# Swaps in a minibinder against an HGG motif-containing thioesterase

Target, an HGG motif-containing thioesterase from Halobacteriales: MDPVELFNEMPFTRLLGIELTAAEDGHAEGRLHVTDDHTTNPETGVVHGGATFALADSVGDAAVVSLAGELVPTIDMRIDYLAPATTDVYAVADVLRDGGSLAVTEVELFDDSETHVATAHGVYKTDGASEANVWQGDAQTSGSESR

Starting minibinder, 78 residues: DEEDERIKEVNEMYEKVKERAEKDESLDDLFESFKRFRRVYNRYYEPYKNGKKISPEIQRLFGRMYRRQMGEAREELQ

A model of the two together, with the target as the first chain:
């Protein structure tokens, strides 16, 4: 499974203008293609924190998927907004810990002006999801009813 | 080579900024900014050096960050 294709074909990623550009070995990269619809005020061009959050979650999730081999749900995400973004936003994510039941990610976010606009940490559930993975549909069924 | 020198220079500057900020609280903002930069730079430079590839776009971004952060630190520590 190619996580980049998986995420870029996802309707929500397309809806928001998020593009995954790399996802391998617990590392992922992505970009938010900013339009006026992402801004708090089109006159200032400041990107809404919610759009930055969505980019962070998508790229962090892709980093986990690159190790897990299947879509996994987000349990928790914390973001620290460090500076306003006024351009496209870039995210770089790494899995910090994969404990078999949970994976923890760290995501760093920058704009085109090299401003460090946010840092985020995510927790993803990596166990049990395979039995009935509603995020990917029935093709990911493990086939065991004992789970 | 030049990339090996960059990571060494970042780590050396980090120690200089850290020592100065311990004695001069007007440098606290510089230290926190540089500390975060160093952490990010080491994380992504080290995987690249060990055969992992960061996209060219992100490599260029980090190159620009390196020049800006090192320049600001040099100026503030003079």
């Amino acid at each position: 499974m190619d996580p980049v294709e998986l995420f870029n074909e996802m309707p929500f990623t397309r809806l928001l203008g998020i593009e995954l550009t790399a996802a391998e070995d617990g590392h992922a990269e992505g970009r938010l293609h900013v339009t006026d619809d992402h801004t708090t005020n089109p006159e200032t061009g400041v990107v809404h924190g919610g759009a930055t959050f969505a980019l962070a979650d998508s790229v962090g999730d892709a980093a986990v998927v690159s190790l897990a081999g299947e879509l996994v749900p987000t349990i928790d995400m914390r973001i620290d907004y460090l500076a306003p973004a006024t351009t496209d936003v870039y995210a770089v994510a790494d899995v910090l810990r994969d404990g078999g039941s949970l994976a923890v990610t760290e995501v760093e976010l920058f704009d085109d002006s090299e401003t460090h606009v946010a840092t985020a940490h995510g927790v993803y559930k990596t166990d049990g999801a395979s039995e009935a993975n509603v995020w990917q549909g029935d093709a990911q069924t493990s086939g065991s009813e004992s789970r | 080579d030049e990339e090996d020198e960059r990571i060494k220079e970042v780590n050396e500057m980090y120690e200089k900024v850290k020592e100065r900020a311990e004695k001069d609280e007007s440098l606290d903002d510089l230290f926190e900014s540089f500390k975060r930069f160093r952490r990010v730079y080491n994380r992504y430079y080290e995987p690249y050096k060990n055969g992992k590839k960061i996209s060219p776009e992100i490599q260029r971004l980090f190159g620009r960050m390196y020049r800006r952060q090192m320049g600001e630190a040099r100026e503030e520590l003079q």

The site spans several strands of the target and their neighboring loops. It is rich in acids, including Glu29, Asp94, Glu106, Glu108 and Glu114, while Tyr90, Val92 and Phe110 offer nonpolar surface.

All structures and binding effects here are computed, not measured. Each step starts from the running best, initially the starting design. Swapped residues belong to the binder, and the residues they touch belong to the target.

## Step 1: arginine 39 to lysine, glutamate 57 to aspartate

Arg39 is in helix 2 and Glu57 in helix 3. The starting design has no reliable placement on the target, so their contacts are unknown. Grafting these swaps onto it leaves its predicted grip about the same. Both preserve charge, and the placement remains uncertain. Neither is kept.

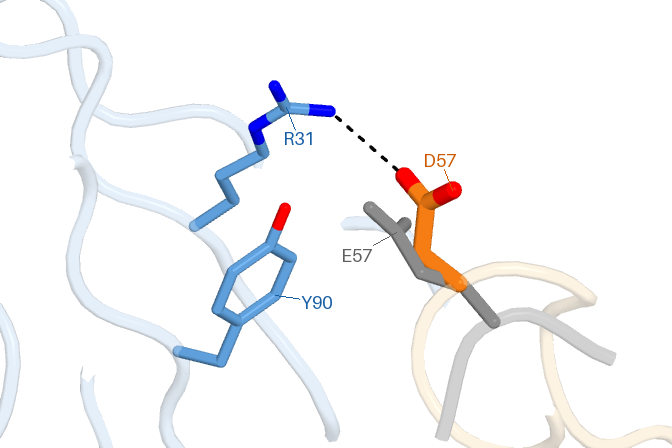
Glutamate 57 to aspartate near target Arg31 and Tyr90, with the old side chain gray, the new one orange and the target's residues blue. These views use one predicted model apiece and draw its polar contacts as dashes; the text follows the consensus of the predictions, so the two can differ.

## Step 2: methionine 65 to arginine, glutamate 72 to arginine

Both residues sit in helix 3, with no known partners. The pair is predicted to be unfavorable for binding and is dropped. There is still no dependable pose to explain why, but added positive charge alone seems insufficient for this acidic site.

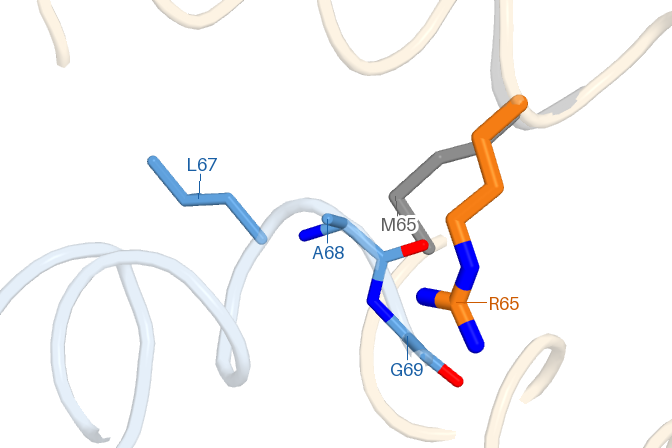
Methionine 65 to arginine near target Leu67, Ala68 and Gly69, with the old binder overlaid on the new pose.

## Step 3: proline 47 to asparagine, methionine 65 to arginine

Pro47, in helix 2, has no assignable contacts, like Met65. This variant is thought to leave the binder far better able to bind, and it becomes the running best.

A defined pose appears. Asn47 hydrogen-bonds to target His27 and Asp94, while Arg65 lies against Phe110 and Glu114 and hydrogen-bonds to the Glu114 backbone. Replacing proline may relax the helix as well as supply a polar partner, although neither swap can be credited alone.

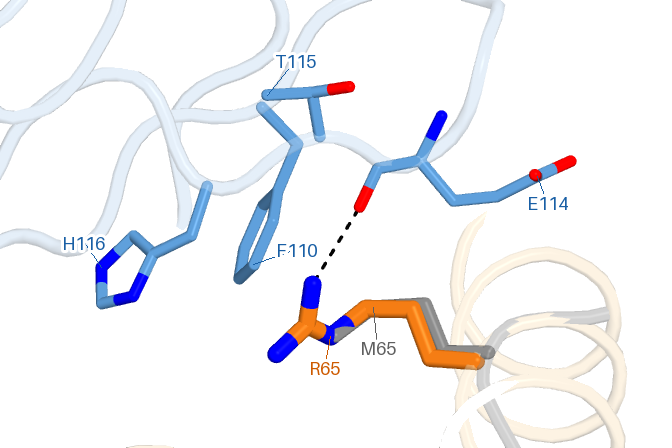
Methionine 65 to arginine beside target Phe110, Glu114, Thr115 and His116.

## Step 4: arginine 39 to alanine, leucine 61 to aspartate

Arg39 forms salt bridges with target Glu106 and Glu108, and Leu61, in helix 3, rests on Phe110 and Glu114. Grafting on these swaps greatly loosens the predicted grip. The pose becomes uncertain, plausibly because alanine cannot pair with the acids and aspartate brings negative charge close to Glu114.

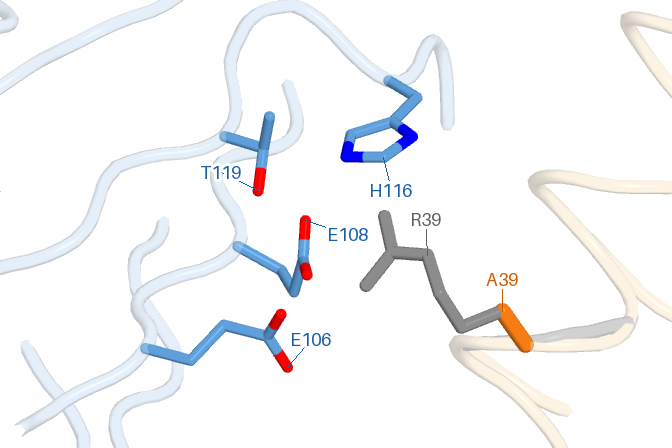
Arginine 39 to alanine, overlaid on the earlier pose, near target Glu106 and Glu108.

## Step 5: serine 55 to proline, isoleucine 58 to leucine

Loop residue Ser55 hydrogen-bonds to target Glu29 through both backbone and side chain. Ile58, in helix 3, sits against Glu29 and Val92. The swaps are computed to be strongly unfavorable for binding, and no reliable pose remains. Proline has neither a backbone NH nor a hydroxyl to offer Glu29, and leucine may fit differently from the beta-branched isoleucine.

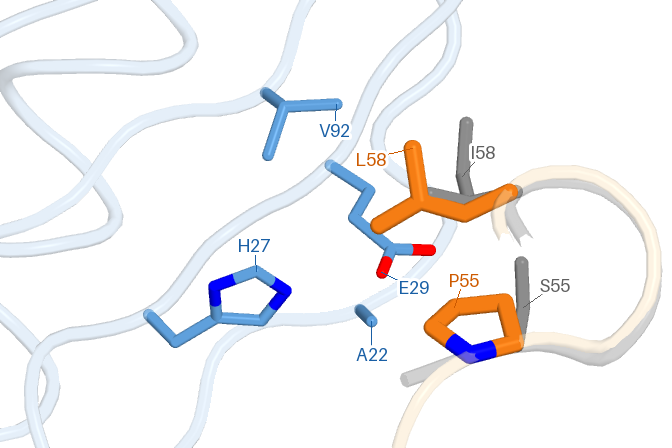
Serine 55 to proline and isoleucine 58 to leucine, overlaid on the earlier pose, near target Glu29 and Val92.

## Step 6: aspartate 1 to serine, arginine 68 to lysine

Terminal Asp1 has no lasting contact. Arg68, in helix 3, hydrogen-bonds to the backbone of target Ser113 and pairs with Glu114. The variant is expected to bind about as well as the running best, which stays unchanged. Ser1 remains free and Lys68 only grazes Ser113, suggesting that the Arg68 bonds contribute little.

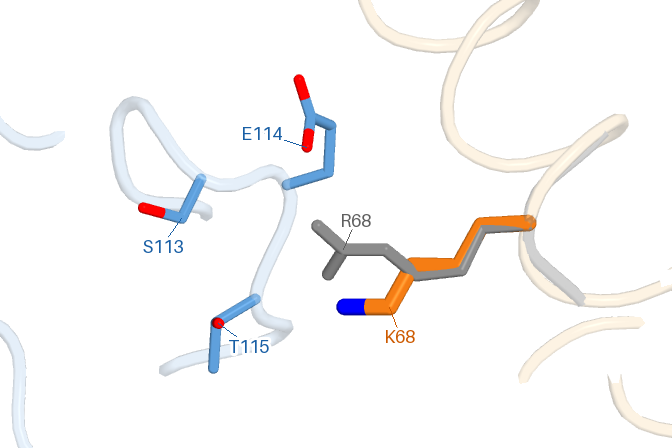
Arginine 68 to lysine beside target Ser113, Glu114 and Thr115.

## Step 7: lysine 52 to proline, arginine 65 to glutamine

Loop residue Lys52 leans on target Asp25 and hydrogen-bonds to its backbone, while Arg65 engages Phe110 and Glu114. Adding these swaps sharply loosens the modelled grip. Pro52 touches Asp25 and His27 without the hydrogen bond, and Gln65 keeps arginine's contacts. Lost positive charge, that missing bond or a stiffer loop could be responsible.

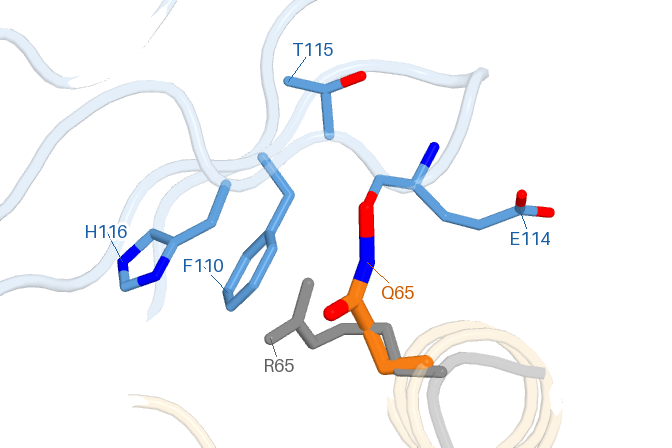
Arginine 65 to glutamine beside target Phe110 and Glu114.

## Step 8: arginine 36 to lysine, lysine 53 to alanine

Arg36, in helix 2, lies against target Leu82 and His116. Loop residue Lys53 brushes Glu24, His27 and Glu29. The pair is predicted to be unfavorable for binding.

Lys36 retains only His116, and Ala53 skims the earlier neighbors plus Ala22. Binder Lys52 and Ile58 gain contact with His27 and Tyr90, respectively. Losing the Leu82 contact and a positive charge near acids may outweigh those gains.

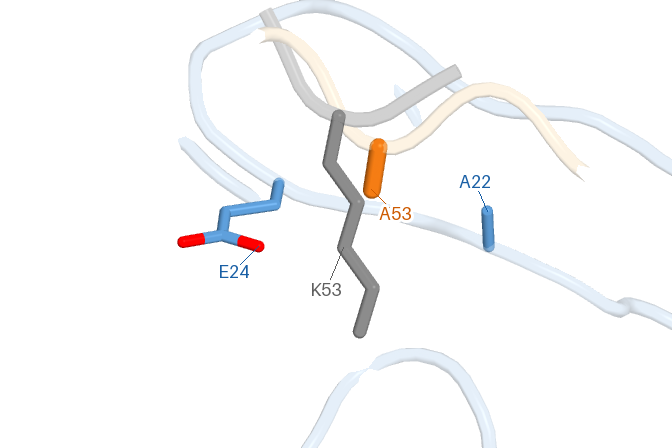
Lysine 53 to alanine near target Ala22 and Glu24.

## Step 9: arginine 36 to tyrosine, arginine 65 to glutamate

Arg36 meets target Leu82 and His116, and Arg65 meets Phe110 and Glu114. This variant is predicted to be far less able to bind and cannot be placed reliably. Glu65 probably repels Glu114, and a rigid tyrosine ring may not follow arginine's path.

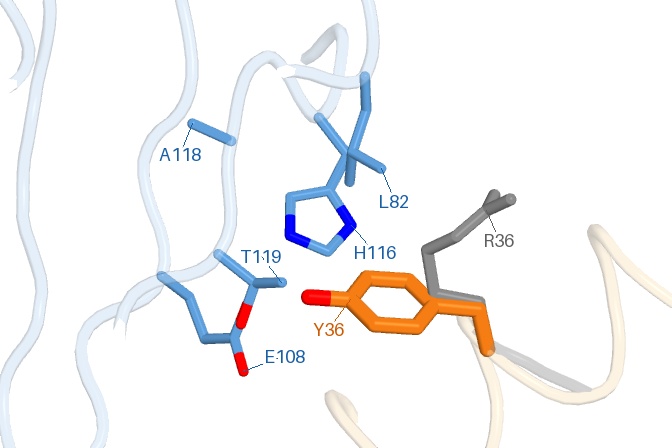
Arginine 36 to tyrosine, overlaid on the earlier pose, near target Leu82, Glu108 and His116.

## Step 10: asparagine 47 to tyrosine, lysine 52 to arginine

Asn47 hydrogen-bonds to target His27 and Asp94, and Lys52 to the Asp25 backbone. Grafting on this pair greatly weakens the computed grip and leaves the pose unresolved. Tyrosine may be too large to reproduce asparagine's bonds, though Arg52 could also contribute.

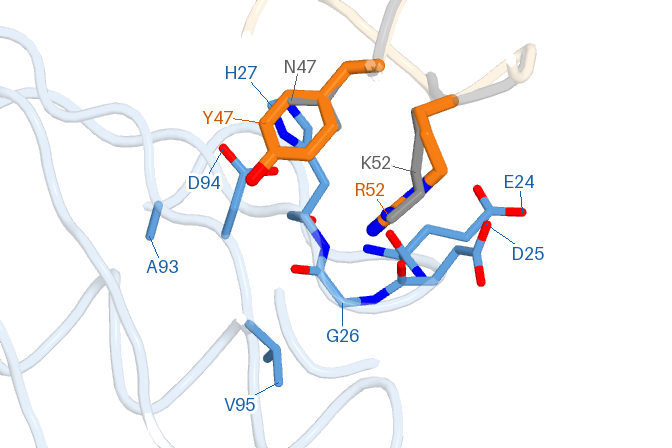
Asparagine 47 to tyrosine and lysine 52 to arginine, overlaid on the earlier pose, near target Asp25, His27 and Asp94.

## Step 11: arginine 39 to lysine, arginine 43 to leucine

Arg39 pairs with target Glu106 and Glu108. Arg43, a helical turn away, pairs with Glu106 and rests on Asp94. The swaps are modelled as highly unfavorable for binding, with no settled pose. Leucine cannot form a salt bridge, and lysine may span neighboring acids less well than arginine's broad guanidinium group.

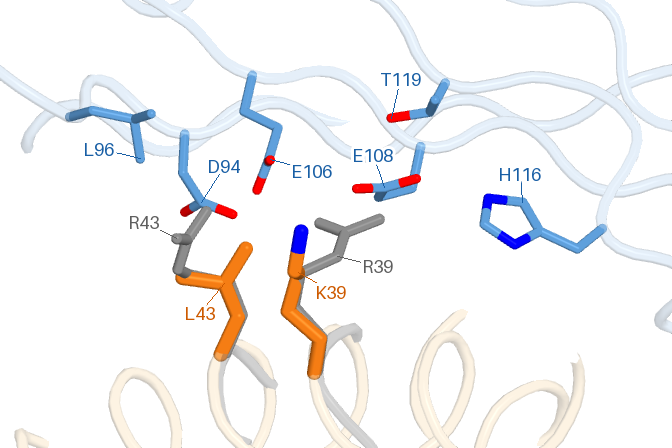
Arginine 39 to lysine and arginine 43 to leucine, overlaid on the earlier pose, near target Asp94, Glu106 and Glu108.

## Step 12: asparagine 47 to arginine, isoleucine 58 to phenylalanine

Asn47 links target His27 and Asp94, while Ile58 touches Glu29 and Val92. The variant is expected to be much less able to bind. Its placement is uncertain. Both replacements are bulkier, so crowding may override any attraction between Arg47 and Asp94.

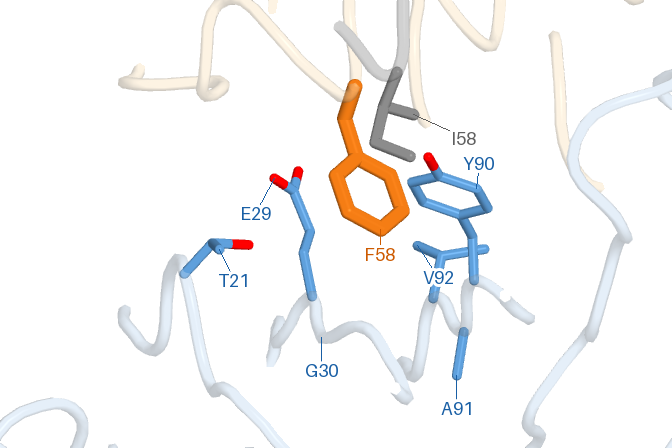
Isoleucine 58 to phenylalanine near target Glu29, Tyr90 and Val92.

## Step 13: leucine 61 to phenylalanine, arginine 64 to glycine

Leu61 contacts target Phe110 and Glu114, and Arg64, also in helix 3, forms a salt bridge with Glu114. Introducing both swaps greatly loosens the predicted grip.

Phe61 adds Tyr90 and Asp111 as partners, and binder Arg43 and Phe62 reach Leu96 and Val92, respectively. However, Gly64 hardly meets Glu114, and binder Glu57 loses its salt bridge to Arg31. The extra packing apparently cannot offset lost charge pairs and glycine's tendency to destabilize helices.

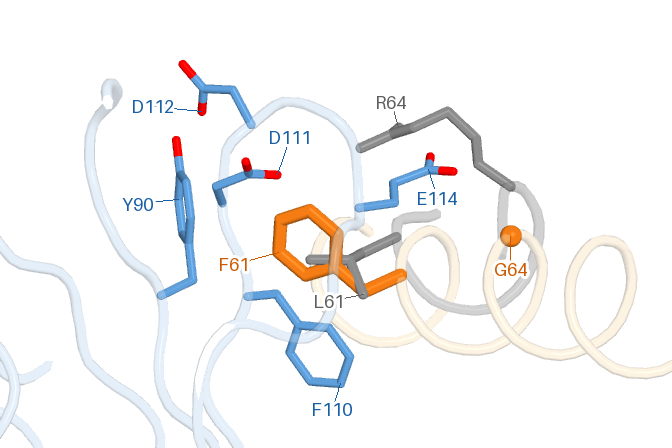
Leucine 61 to phenylalanine and arginine 64 to glycine beside target Tyr90, Phe110, Asp111 and Glu114.

## Step 14: valine 40 to alanine, leucine 61 to isoleucine

Val40, in helix 2, rests on target Glu108, and Leu61 on Phe110 and Glu114. These swaps are computed to be unfavorable for binding. Both positions keep their partners and Ile61 adds Tyr90, but binder Arg36 loses His116. A smaller side chain and altered branching may shift how the helices sit.

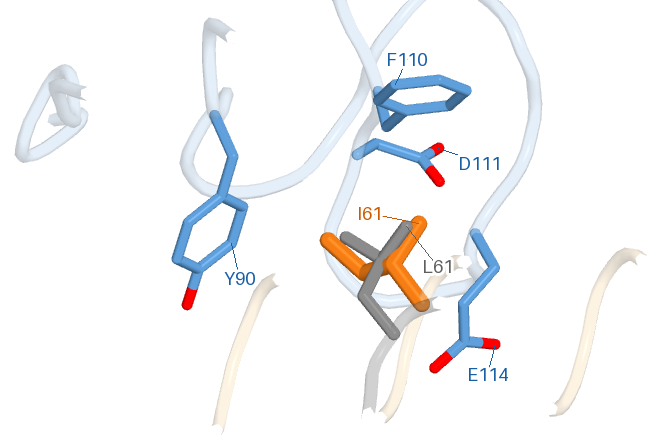
Leucine 61 to isoleucine beside target Tyr90, Phe110 and Glu114.

## Step 15: arginine 43 to glutamine, arginine 68 to tyrosine

Arg43 engages target Asp94 and Glu106, and Arg68 engages Ser113 and Glu114. The variant is predicted to leave the binder far less able to bind, without a trustworthy pose. Since the Arg68 bonds seem dispensable in step 6, the lost Arg43 salt bridge is a likely cause, although position 68 now loses its charge too.

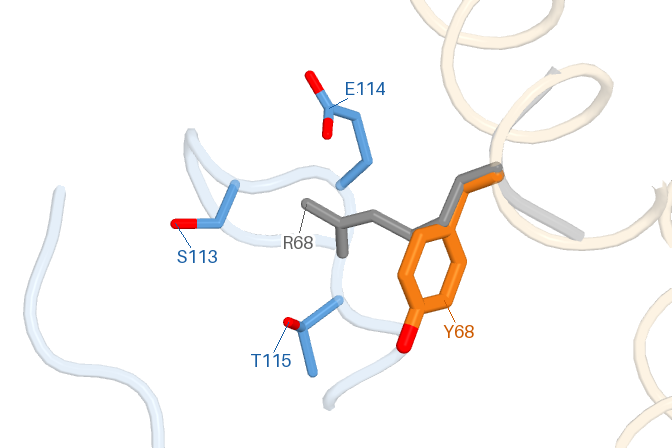
Arginine 68 to tyrosine, overlaid on the earlier pose, near target Ser113 and Glu114.

## Step 16: isoleucine 7 to valine, valine 40 to alanine

Ile7, in helix 1, makes no persistent target contact, while Val40 touches Glu108. Grafting on these smaller residues severely loosens the modelled grip, and the pose becomes unclear. Contacts do not explain why the loss exceeds that in step 14, which shares Ala40. The binder's own packing may suffer.

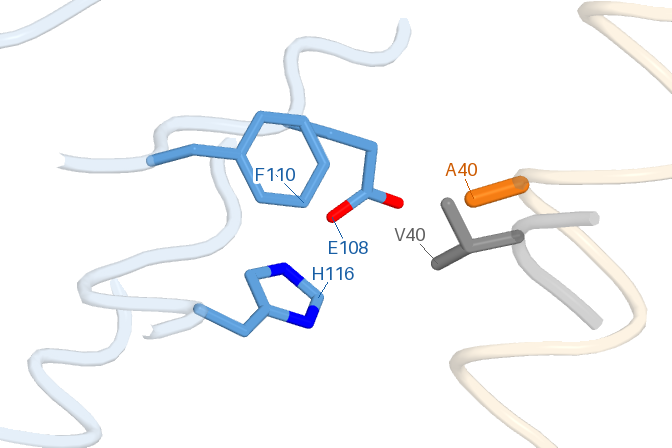
Valine 40 to alanine near target Glu108, Phe110 and His116.

## Step 17: arginine 38 to serine, serine 55 to threonine

Arg38, in helix 2, has no regular partner, and Ser55 hydrogen-bonds to target Glu29. The pair is predicted to be favorable for binding, and both swaps join the running best.

Thr55 preserves the Glu29 bonds and adds packing against Thr21, binder Lys52 gains His27, and Ser38 stays off the interface. Threonine's extra methyl group plausibly helps, but its effect is not separated from that of Ser38.

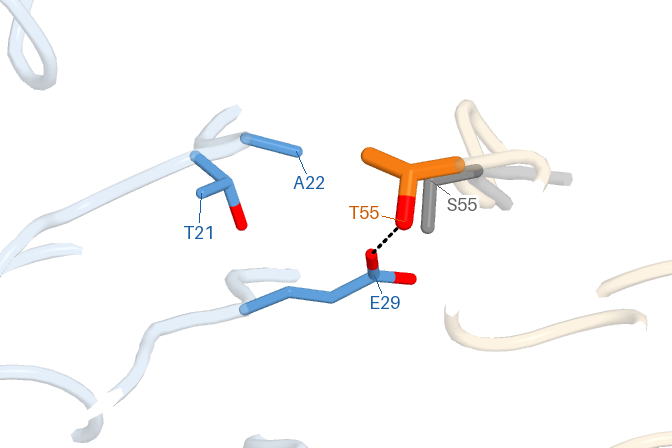
Serine 55 to threonine beside target Thr21, Ala22 and Glu29.

## Step 18: lysine 52 to asparagine, isoleucine 58 to phenylalanine

Lys52 now contacts target His27 and the Asp25 backbone, while Ile58 lies against Glu29, Tyr90 and Val92. This variant is expected to be far less able to bind. Asn52 merely brushes Glu24, Asp25 and His27, although Phe58 adds Ala91 and binder Asn47 settles against His27. Losing lysine's charge and hydrogen bond may be costly, and phenylalanine may fit poorly, as suspected in step 12.

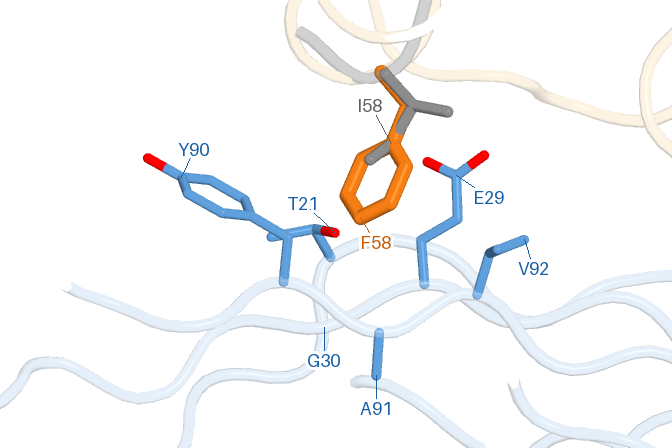
Isoleucine 58 to phenylalanine beside target Glu29, Tyr90, Ala91 and Val92.

## Step 19: asparagine 47 to proline, leucine 61 to valine

Asn47 bonds to target His27 and Asp94, and Leu61 sits on Phe110 and Glu114. The swaps are predicted to be strongly unfavorable for binding. As in the earlier designs with Pro47, no reliable pose emerges. Proline cannot make asparagine's bonds, and valine may be too short to reach Phe110.

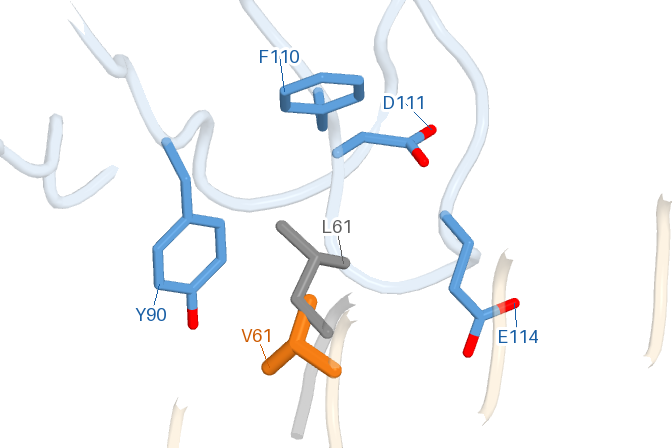
Leucine 61 to valine, overlaid on the earlier pose, near target Tyr90, Phe110 and Glu114.

## The final design

The best design overall comes from step 17 and is predicted to bind far better than the start. It carries arginine 38 to serine, proline 47 to asparagine, serine 55 to threonine and methionine 65 to arginine.

Final sequence: DEEDERIKEVNEMYEKVKERAEKDESLDDLFESFKRFSRVYNRYYENYKNGKKITPEIQRLFGRRYRRQMGEAREELQ

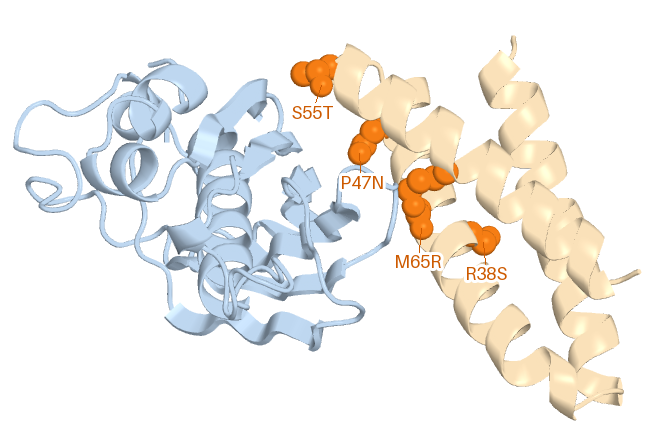
The final complex, with the target pale blue, the binder pale orange and side chains that differ from the start as orange spheres.

## What this target wants from a binder

The predictions favor positive side chains placed against particular target acids: Arg39 and Arg43 at the cluster of Asp94, Glu106 and Glu108, Arg64 and Arg65 at Glu114, and Lys52 near Asp25. Position 68 appears to accept lysine. They also favor compact hydrogen-bonding residues, with Asn47 at target His27 and Asp94 and Thr55 at Glu29. Binder Glu57 pairs with target Arg31, and Arg36 lies against Leu82 and His116.

Binder Val40, Ile58, Leu61 and Phe62 cover the nonpolar patch formed by target Tyr90, Val92 and Phe110. Shape seems to matter here, since every variant that alters position 40, 58 or 61 has weaker predicted binding, even with added contacts.

Because all swaps come in pairs, preferences at single positions are inferences. With that limit, the predictions favor avoiding proline at 47, 52 and 55, bulky residues at 47, aromatic rings at 58 and 61, acids facing Glu114, and loss of the arginines at 39, 43, 64 and 65.